The target is a bacterial SH3 domain-containing protein. The site in question is made mostly of loops, with a few strand residues alongside, and the binder that faces it is a helical miniprotein of 86 residues.

Target sequence: MSRYALLGLGVAASVLVAQAMPATAQRTGRCIVSDPTGTRLNVRNAPQGDVIGRLRNGTEVRIIDTARDHKGQPWAYVGYWRGGRIGWVFREFISCY

Starting binder: QISLEDLRIIIRHLKVMDEIKKESDEDLRRIKRAFRRVKRRNGGDLSLVEEISEEDRRELVEIHRQMLRLALRHRPEMKKKFGPNQ

In silico complex, binder last:
Amino acid sequence: MSRYALLGLGVAASVLVAQAMPATAQRTGRCIVSDPTGTRLNVRNAPQGDVIGRLRNGTEVRIIDTARDHKGQPWAYVGYWRGGRIGWVFREFISCY
Amino acid sequence: QISLEDLRIIIRHLKVMDEIKKESDEDLRRIKRAFRRVKRRNGGDLSLVEEISEEDRRELVEIHRQMLRLALRHRPEMKKKFGPNQ
């Protein structure tokens, strides 16, 4: 009787937990601006949105969120490593190693 | 540890540099040799490695730093390759 009643409890919890933590689990959390095309990385209000600021190469940041633009290119919403929120940057121009 | 996304970035930057330099640049050749050595030590495909040693991680970081210094000497070509979406 009890062996056949195991259906409902474990599956739902596993799915929700997995969805909540997968892609942003970076061990160090510290990333560095590394734009190979120039001196400063554009900061935008959305993936491919308006430029609202710039960051110098070497600036330490953390990834708060990620998204892809309509071309499938990855973007990251970043904040200063030990500080406040900044905005969206092209993911390829930061390094998290 | 180094993420798969960071590994893909290193590989893409090497490919872009190779397209710009056409393999005549000694600095690029040195960087590519170093990257190949790291690949060989890890079975030939870094994307398949579950965990890269700390020594190899530090070498990949140094390889990428050297690529960035080289790329900045060729900013117009790098900007052209990446376009306006940066």

At the start, the binder's first helix lies against target Arg91, Glu92, Cys96 and Pro36. Its third helix runs past target Tyr97 and the loop from Ser34 to Gly38, and its tail reaches target Asn42, Arg44 and Phe93.

All structures and binding outcomes here are computed, not measured. Each candidate carries edits to the binder and is compared with the baseline, the best design up to that point.

How does Ala71Arg/Asn85Leu affect the thermodynamic favourability of binding?

Prediction: It goes down. In the third helix, Arg71 keeps alanine's contact with target Pro36 and adds a hydrogen bond to the backbone of target Glu92. In the tail, Leu85 trades a glancing contact with target Arg44 for packing against target Gln73 and Phe90. However, binder His13, Leu68 and Phe82 all lose touch with Pro36, which may outweigh the gains. Neither edit is kept.

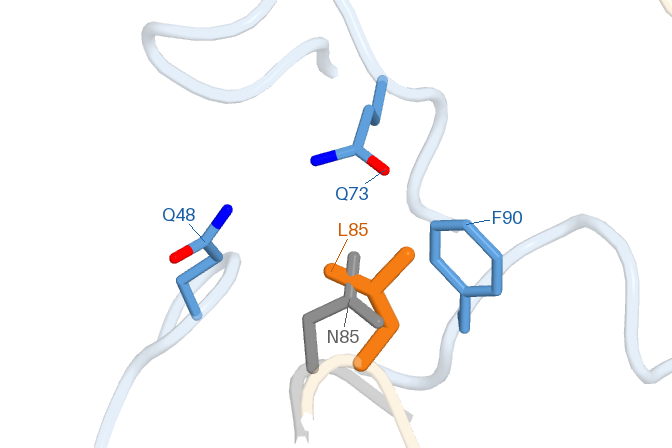
Asn85Leu near target Gln48, Gln73 and Phe90, with the old side chain in gray, the new one in orange and target residues in blue. Throughout, dashed lines are the polar contacts of just the one model drawn; the text counts only contacts that most of the models share.

With Ile9Phe/Leu68Ala, does the binder become less sticky toward the target?

Prediction: Yes, much less sticky. In the baseline, Ile9 of the first helix rests against target Glu92, and Leu68 of the third covers target Ser34 and Pro36. The candidate cannot be placed reliably on the target. A bulky ring may crowd one spot while alanine leaves a gap at the other, but the effects cannot be separated. Both edits are dropped.

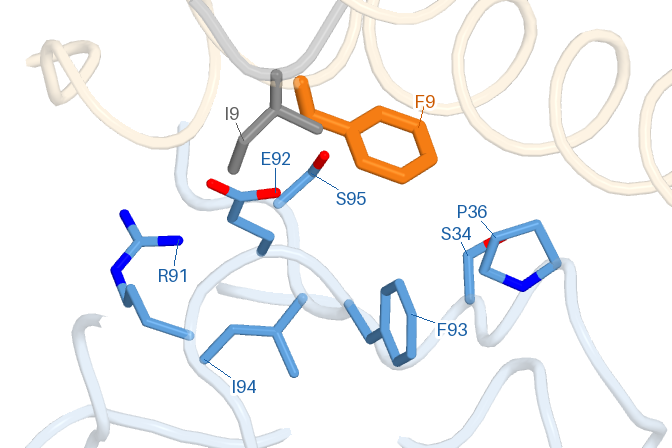
Ile9Phe with target Ser34, Pro36 and the stretch from Arg91 to Ser95.

Which word fits the binding of Val61Ile: stronger or weaker?

Prediction: Neither; about equal. Both side chains lie against target Tyr97 from the third helix, and binder Arg57 gains a hydrogen bond to that tyrosine's backbone. Isoleucine branches close to the main chain, as valine does, and its extra carbon seems to fit without adding much. Val61 stays.

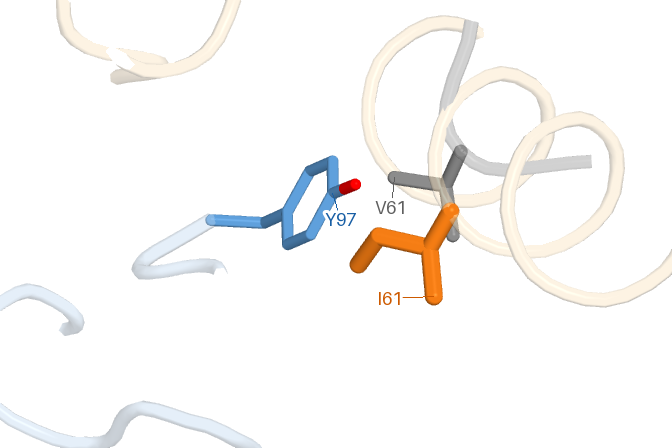
Val61Ile beside target Tyr97.

Is Glu5Leu/Gln86His likely to harm binding?

Prediction: No, it is likely neutral. Leu5 leans on target Arg91 as the glutamate did. At the end of the tail, His86 gives up backbone hydrogen bonds to target Asn42 and Arg44, but touches target Phe90 as well as Phe93. Binder Ala71 loses contact with target Pro36. Both ends of the binder appear fairly tolerant, and the baseline stands.

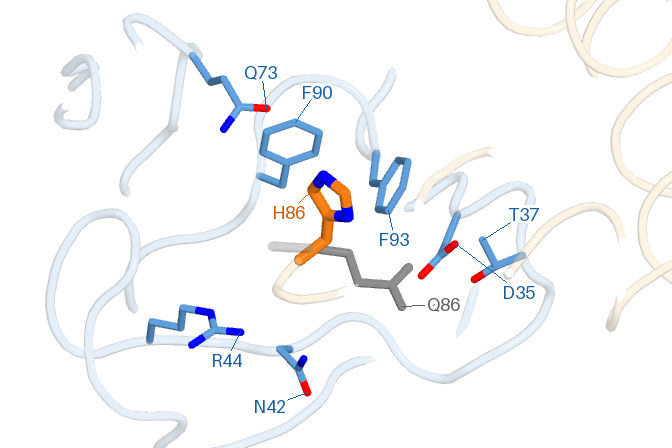
Gln86His among target residues including Asn42, Arg44, Phe90 and Phe93.

What does Arg12Leu/Met78Gln do to the favourability of binding?

Prediction: It falls sharply. Arg12, in the first helix, forms a salt bridge with target Glu92 that leucine cannot make. Met78, in the third, lies over target Pro36 and Thr37, where glutamine would offer a polar tip to a largely nonpolar surface. Either change could explain why no dependable complex emerges, and neither is kept.

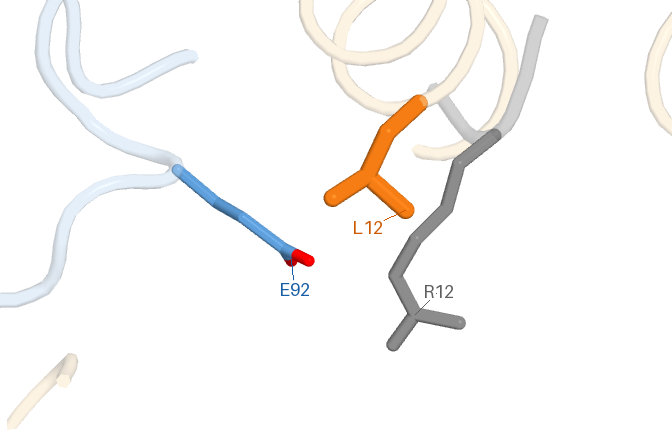
Arg12Leu beside target Glu92.

Does Asp6Tyr/Met78His make the binder less sticky?

Prediction: Yes, far less sticky. Asp6, in the first helix, makes a salt bridge with target Arg91 and a hydrogen bond to the backbone of target Cys96. Tyrosine removes the charge and needs much more room, while histidine brings a polar ring to the Pro36 and Thr37 patch of the target. The candidate's position is too uncertain to read new contacts, and it is set aside.

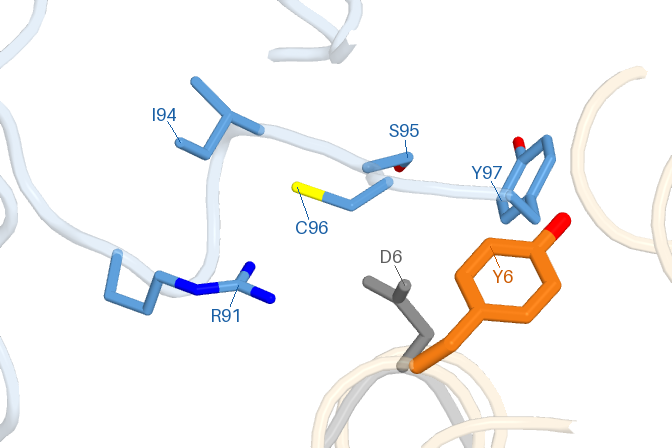
Asp6Tyr, laid onto the baseline's pose, with target Arg91 and Ile94 through Tyr97.

Is binding stronger or weaker with Asp6Tyr/Pro84Tyr?

Prediction: Much weaker. Again no trustworthy pose is found. Pro84 sits in the tail without a lasting target contact, so suspicion falls on the loss of Asp6 and its salt bridge, although replacing a proline could also alter the tail. The baseline is unchanged.

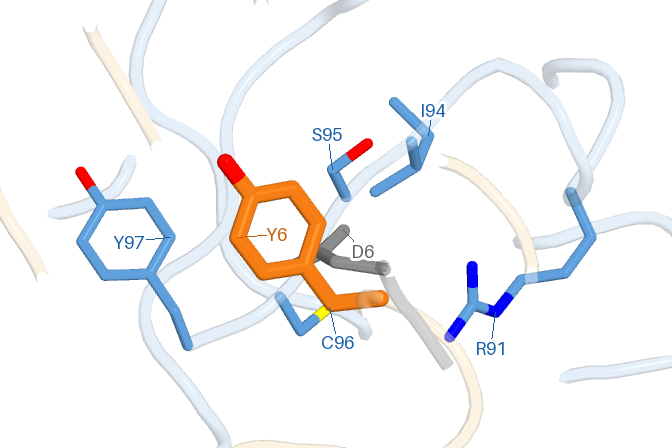
Asp6Tyr with target Arg91 and Ile94 through Tyr97.

Should Ile31Leu/Met78Phe be expected to harm binding?

Prediction: No, it is likely beneficial. Position 31, in the second helix, stays off the target. Phe78 covers target Pro36 and Thr37 as methionine did, while binder Arg75 loses contact with target Gly38. Aromatic rings often stack well on proline, which makes Phe78 a plausible cause, though an indirect effect of Leu31 is possible. This candidate becomes the baseline.

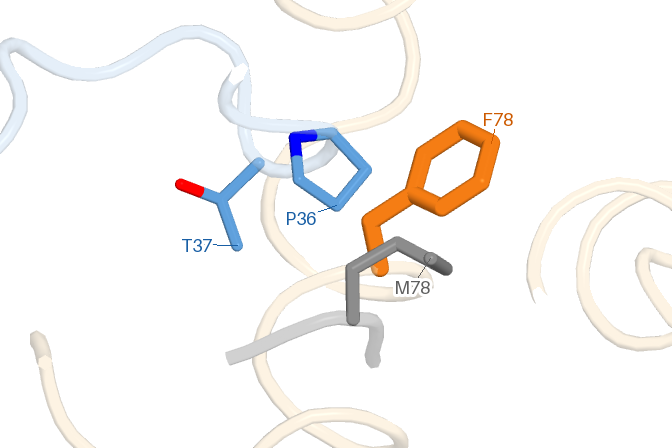
Met78Phe against target Pro36 and Thr37.

How does the favourability of binding respond to His64Phe?

Prediction: It goes down. His64, in the third helix, hydrogen bonds to target Tyr97. Phenylalanine touches Tyr97 and target Ser34, and binder Arg75 regains target Gly38, but the new ring cannot make that bond. The polar link seems to be worth more than the added packing, so His64 stays.

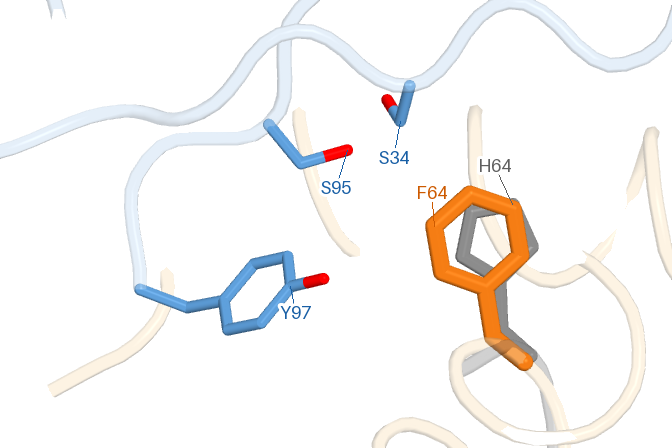
His64Phe with target Ser34, Ser95 and Tyr97.

With Asp6Glu/Phe78Trp, is the binder less sticky?

Prediction: Yes, much less sticky. Both edits keep the general chemistry but add size, and the candidate finds no reliable placement. Glutamate may be too long to reproduce the aspartate's salt bridge with target Arg91, or tryptophan too broad for target Pro36 and Thr37. Both are discarded.

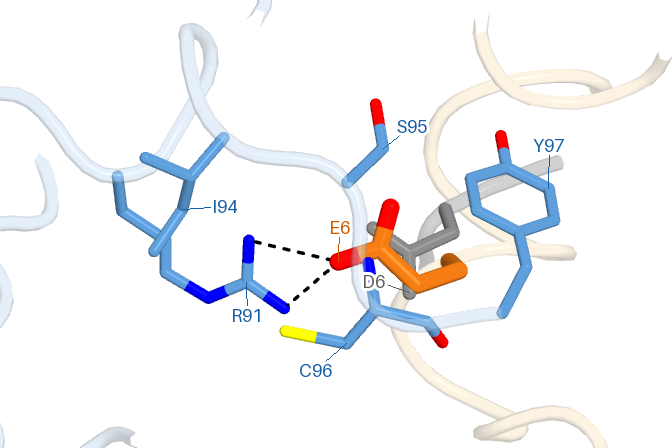
Asp6Glu with target Arg91 and Ile94 through Tyr97.

Stronger or weaker: how does His13Arg bind?

Prediction: Weaker. His13, in the first helix, rests on target Pro36. Arginine keeps that contact and adds hydrogen bonds to target Ser34 and the backbone of target Glu92, while binder Ser3 gains one to target Arg91. These contacts do not explain the decline, though confining a long, charged side chain may carry a cost. His13 is retained.

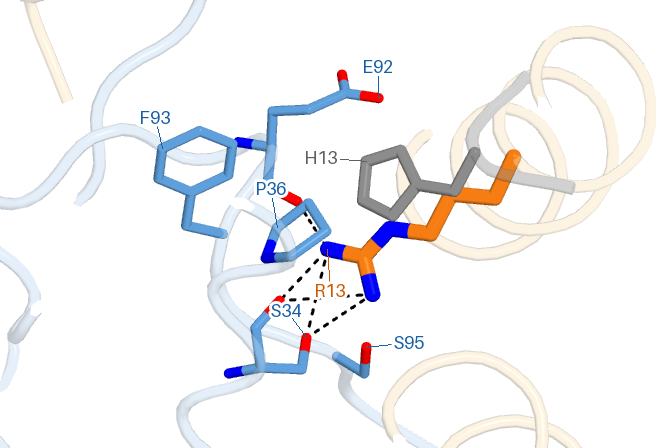
His13Arg with target Ser34, Pro36, Glu92, Phe93 and Ser95.

Is Asp6Asn/Arg75Glu likely to be harmful to binding?

Prediction: Yes, likely very harmful. Asn6 hydrogen bonds to target Arg91 and the backbone of target Cys96, but being neutral it forms no salt bridge. In the third helix, Arg75 had rested on target Thr39, whereas Glu75 holds no lasting contact. The binder shifts on the target. Either charge change could be responsible, and neither is carried forward.

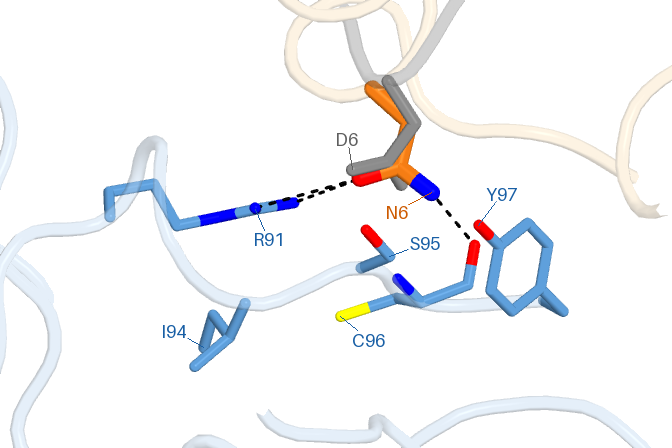
Asp6Asn with target Arg91 and Ile94 through Tyr97.

What happens to the favourability of binding with Ala71Asp?

Prediction: It drops steeply. Alanine sits against target Pro36, while aspartate loses that contact and the binder moves, with its His64 gaining a hydrogen bond to target Ser95. A charged group probably fits poorly against the nonpolar proline ring. The earlier candidate with arginine here points the same way, though it carried another edit. Ala71 stays.

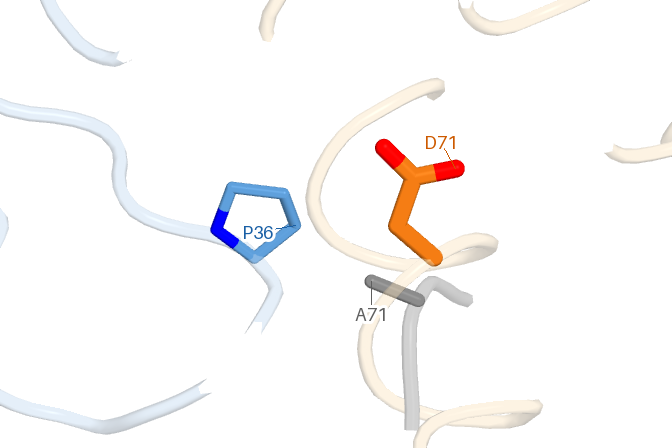
Ala71Asp beside target Pro36, with the old binder laid onto the new pose.

Does the binder lose stickiness with Arg58Glu/Phe78Tyr?

Prediction: Yes, a great deal. Position 58, in the third helix, has no lasting target contact with either charge. Tyr78 keeps target Pro36 but loses Thr37, and new hydrogen bonds from binder Arg57 and His64 do not compensate. The added hydroxyl may disturb the ring's fit, although the charge reversal could also act indirectly. The baseline holds.

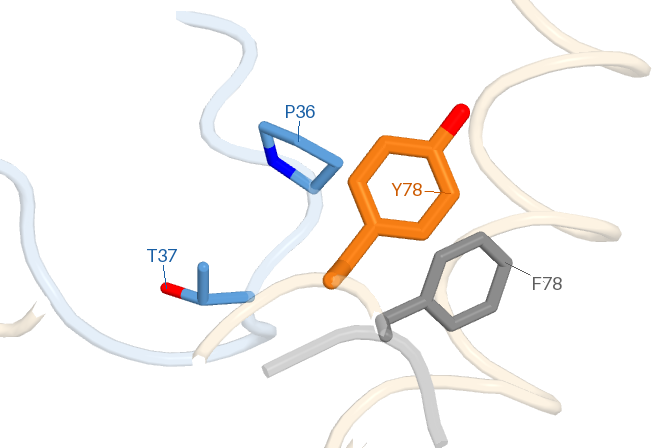
Phe78Tyr with target Pro36 and Thr37.

Which describes binding with Leu72Ser: stronger or weaker?

Prediction: Much stronger. Leucine and serine both only graze target Gly38 from the third helix. The visible change is nearby, where binder Arg75 gains a hydrogen bond to the Gly38 backbone. The smaller, polar side chain may let the arginine settle against this loop. Ser72 joins the baseline.

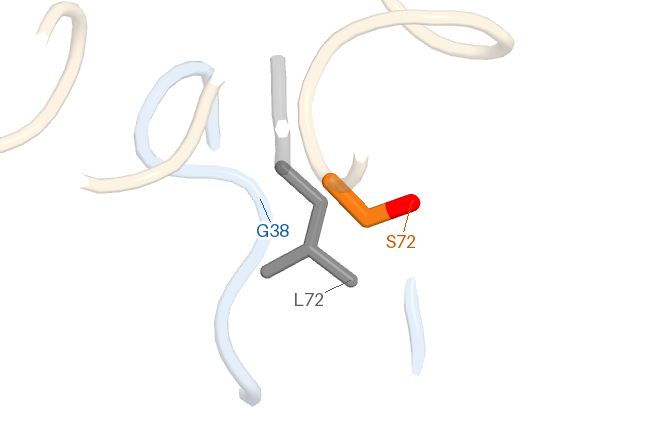
Leu72Ser near target Gly38.

Is Val49Pro/Glu77Phe likely to hurt binding?

Prediction: No, it is likely beneficial. Neither position 49, in a loop, nor position 77, in the third helix, holds a target contact before or after. Binder His13 does gain a hydrogen bond to target Glu92. Proline might stiffen the loop, or phenylalanine adjust the binder's own packing, but the contacts cannot assign the credit. Both edits enter the baseline.

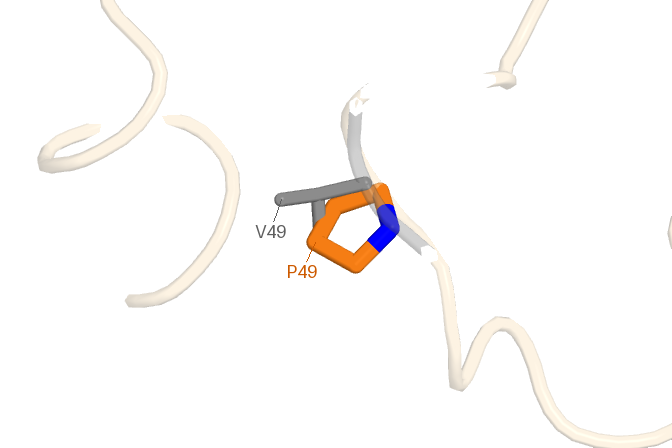
Val49Pro, with no target residue close enough to be drawn.

How does Glu5Asp/Leu68Ala change the favourability of binding?

Prediction: It goes down a long way. In this baseline Glu5 forms a salt bridge with target Arg91, which the shorter aspartate loses. Ala68 only brushes target Ser34, where leucine had packed, and binder His13 loses its hydrogen bond to target Glu92. Since leucine at position 5 was tolerated earlier and Ala68 appears in another large decline, Ala68 is the likelier cause, though it is never tested alone. Neither edit is kept.

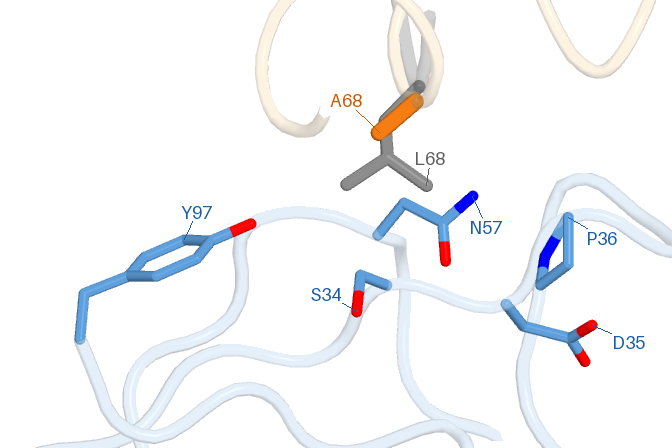
Leu68Ala with target Ser34, Asp35, Pro36, Asn57 and Tyr97.

Does Val61Leu leave the binder less sticky?

Prediction: Yes, far less sticky. Leucine still lies against target Tyr97, and binder Leu68 even gains contact with target Pro36, so the contacts do not account for the drop. Because isoleucine was tolerated, shape may matter more than size: leucine branches one carbon further from the main chain. Val61 remains.

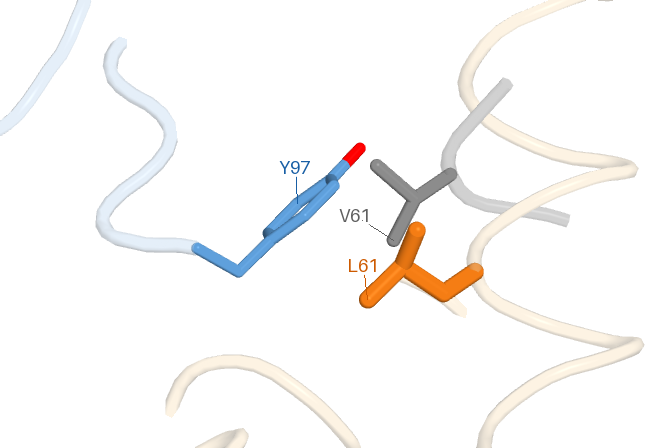
Val61Leu beside target Tyr97.

Is the binding of Val61Ile/Arg75Tyr stronger or weaker?

Prediction: Neither; about equal. Ile61 again keeps the contact with target Tyr97. Tyr75 gives up the hydrogen bond to target Gly38 but spreads over target Thr37 and Thr39, while binder Lys79 and Phe82 lose Thr37. One way of covering this loop seems to substitute for another, and the baseline stays.

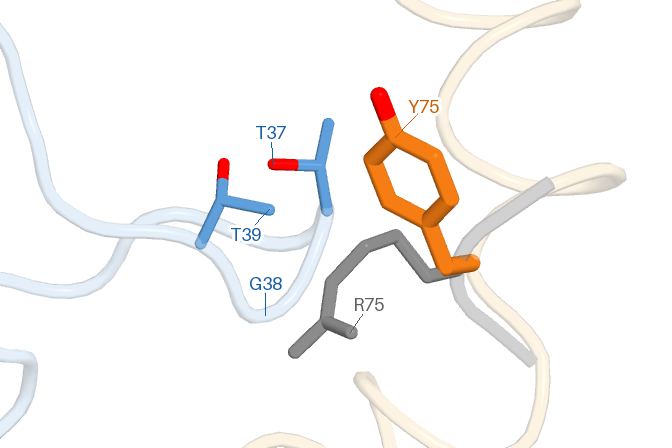
Arg75Tyr with target Thr37, Gly38 and Thr39.

The best design overall carries Ile31Leu/Val49Pro/Leu72Ser/Glu77Phe/Met78Phe. It is predicted to bind far better than the starting binder, and its interface is modelled with confidence.

Final binder: QISLEDLRIIIRHLKVMDEIKKESDEDLRRLKRAFRRVKRRNGGDLSLPEEISEEDRRELVEIHRQMLRLASRHRPFFKKKFGPNQ

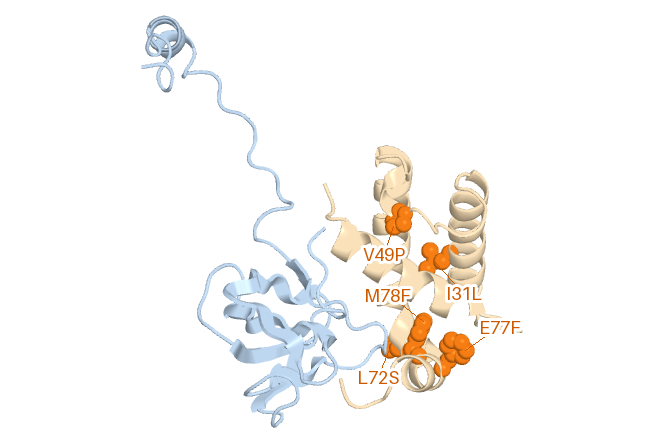
The final complex, with the target in pale blue, the binder in pale orange and side chains that differ from the start as orange spheres.

For the binder's first helix, the predictions favour complementary charges: Asp6 facing target Arg91 and the Cys96 backbone, and Arg12 facing target Glu92, with Ile9 and His13 alongside. Every candidate replacing Asp6, Ile9 or Arg12 fares much worse, though each also carries another edit. Glu5 and the tail's Gln86 look more forgiving.

Along the third helix, the predictions favour closely fitted, mostly nonpolar cover for target Ser34, Pro36 and Thr37, with Leu68, a small Ala71, and Phe78 next to Phe82. Target Tyr97 is best served by valine or isoleucine at binder position 61 and a hydrogen-bonding histidine at 64. Near target Gly38 and Thr39, serine suits binder position 72, with arginine or apparently tyrosine at 75. Leu31, Pro49 and Phe77 arrive in improved candidates, but their individual roles are unresolved.

The predictions argue against Arg13, Leu61, Phe64 and Asp71 in the binder, each tested alone. Less directly, they argue against shrinking Leu68, making position 75 acidic, or giving position 78 a polar or oversized side chain. Extra contacts do not by themselves improve predicted binding at this site, where shape and well-placed charge appear to count for more.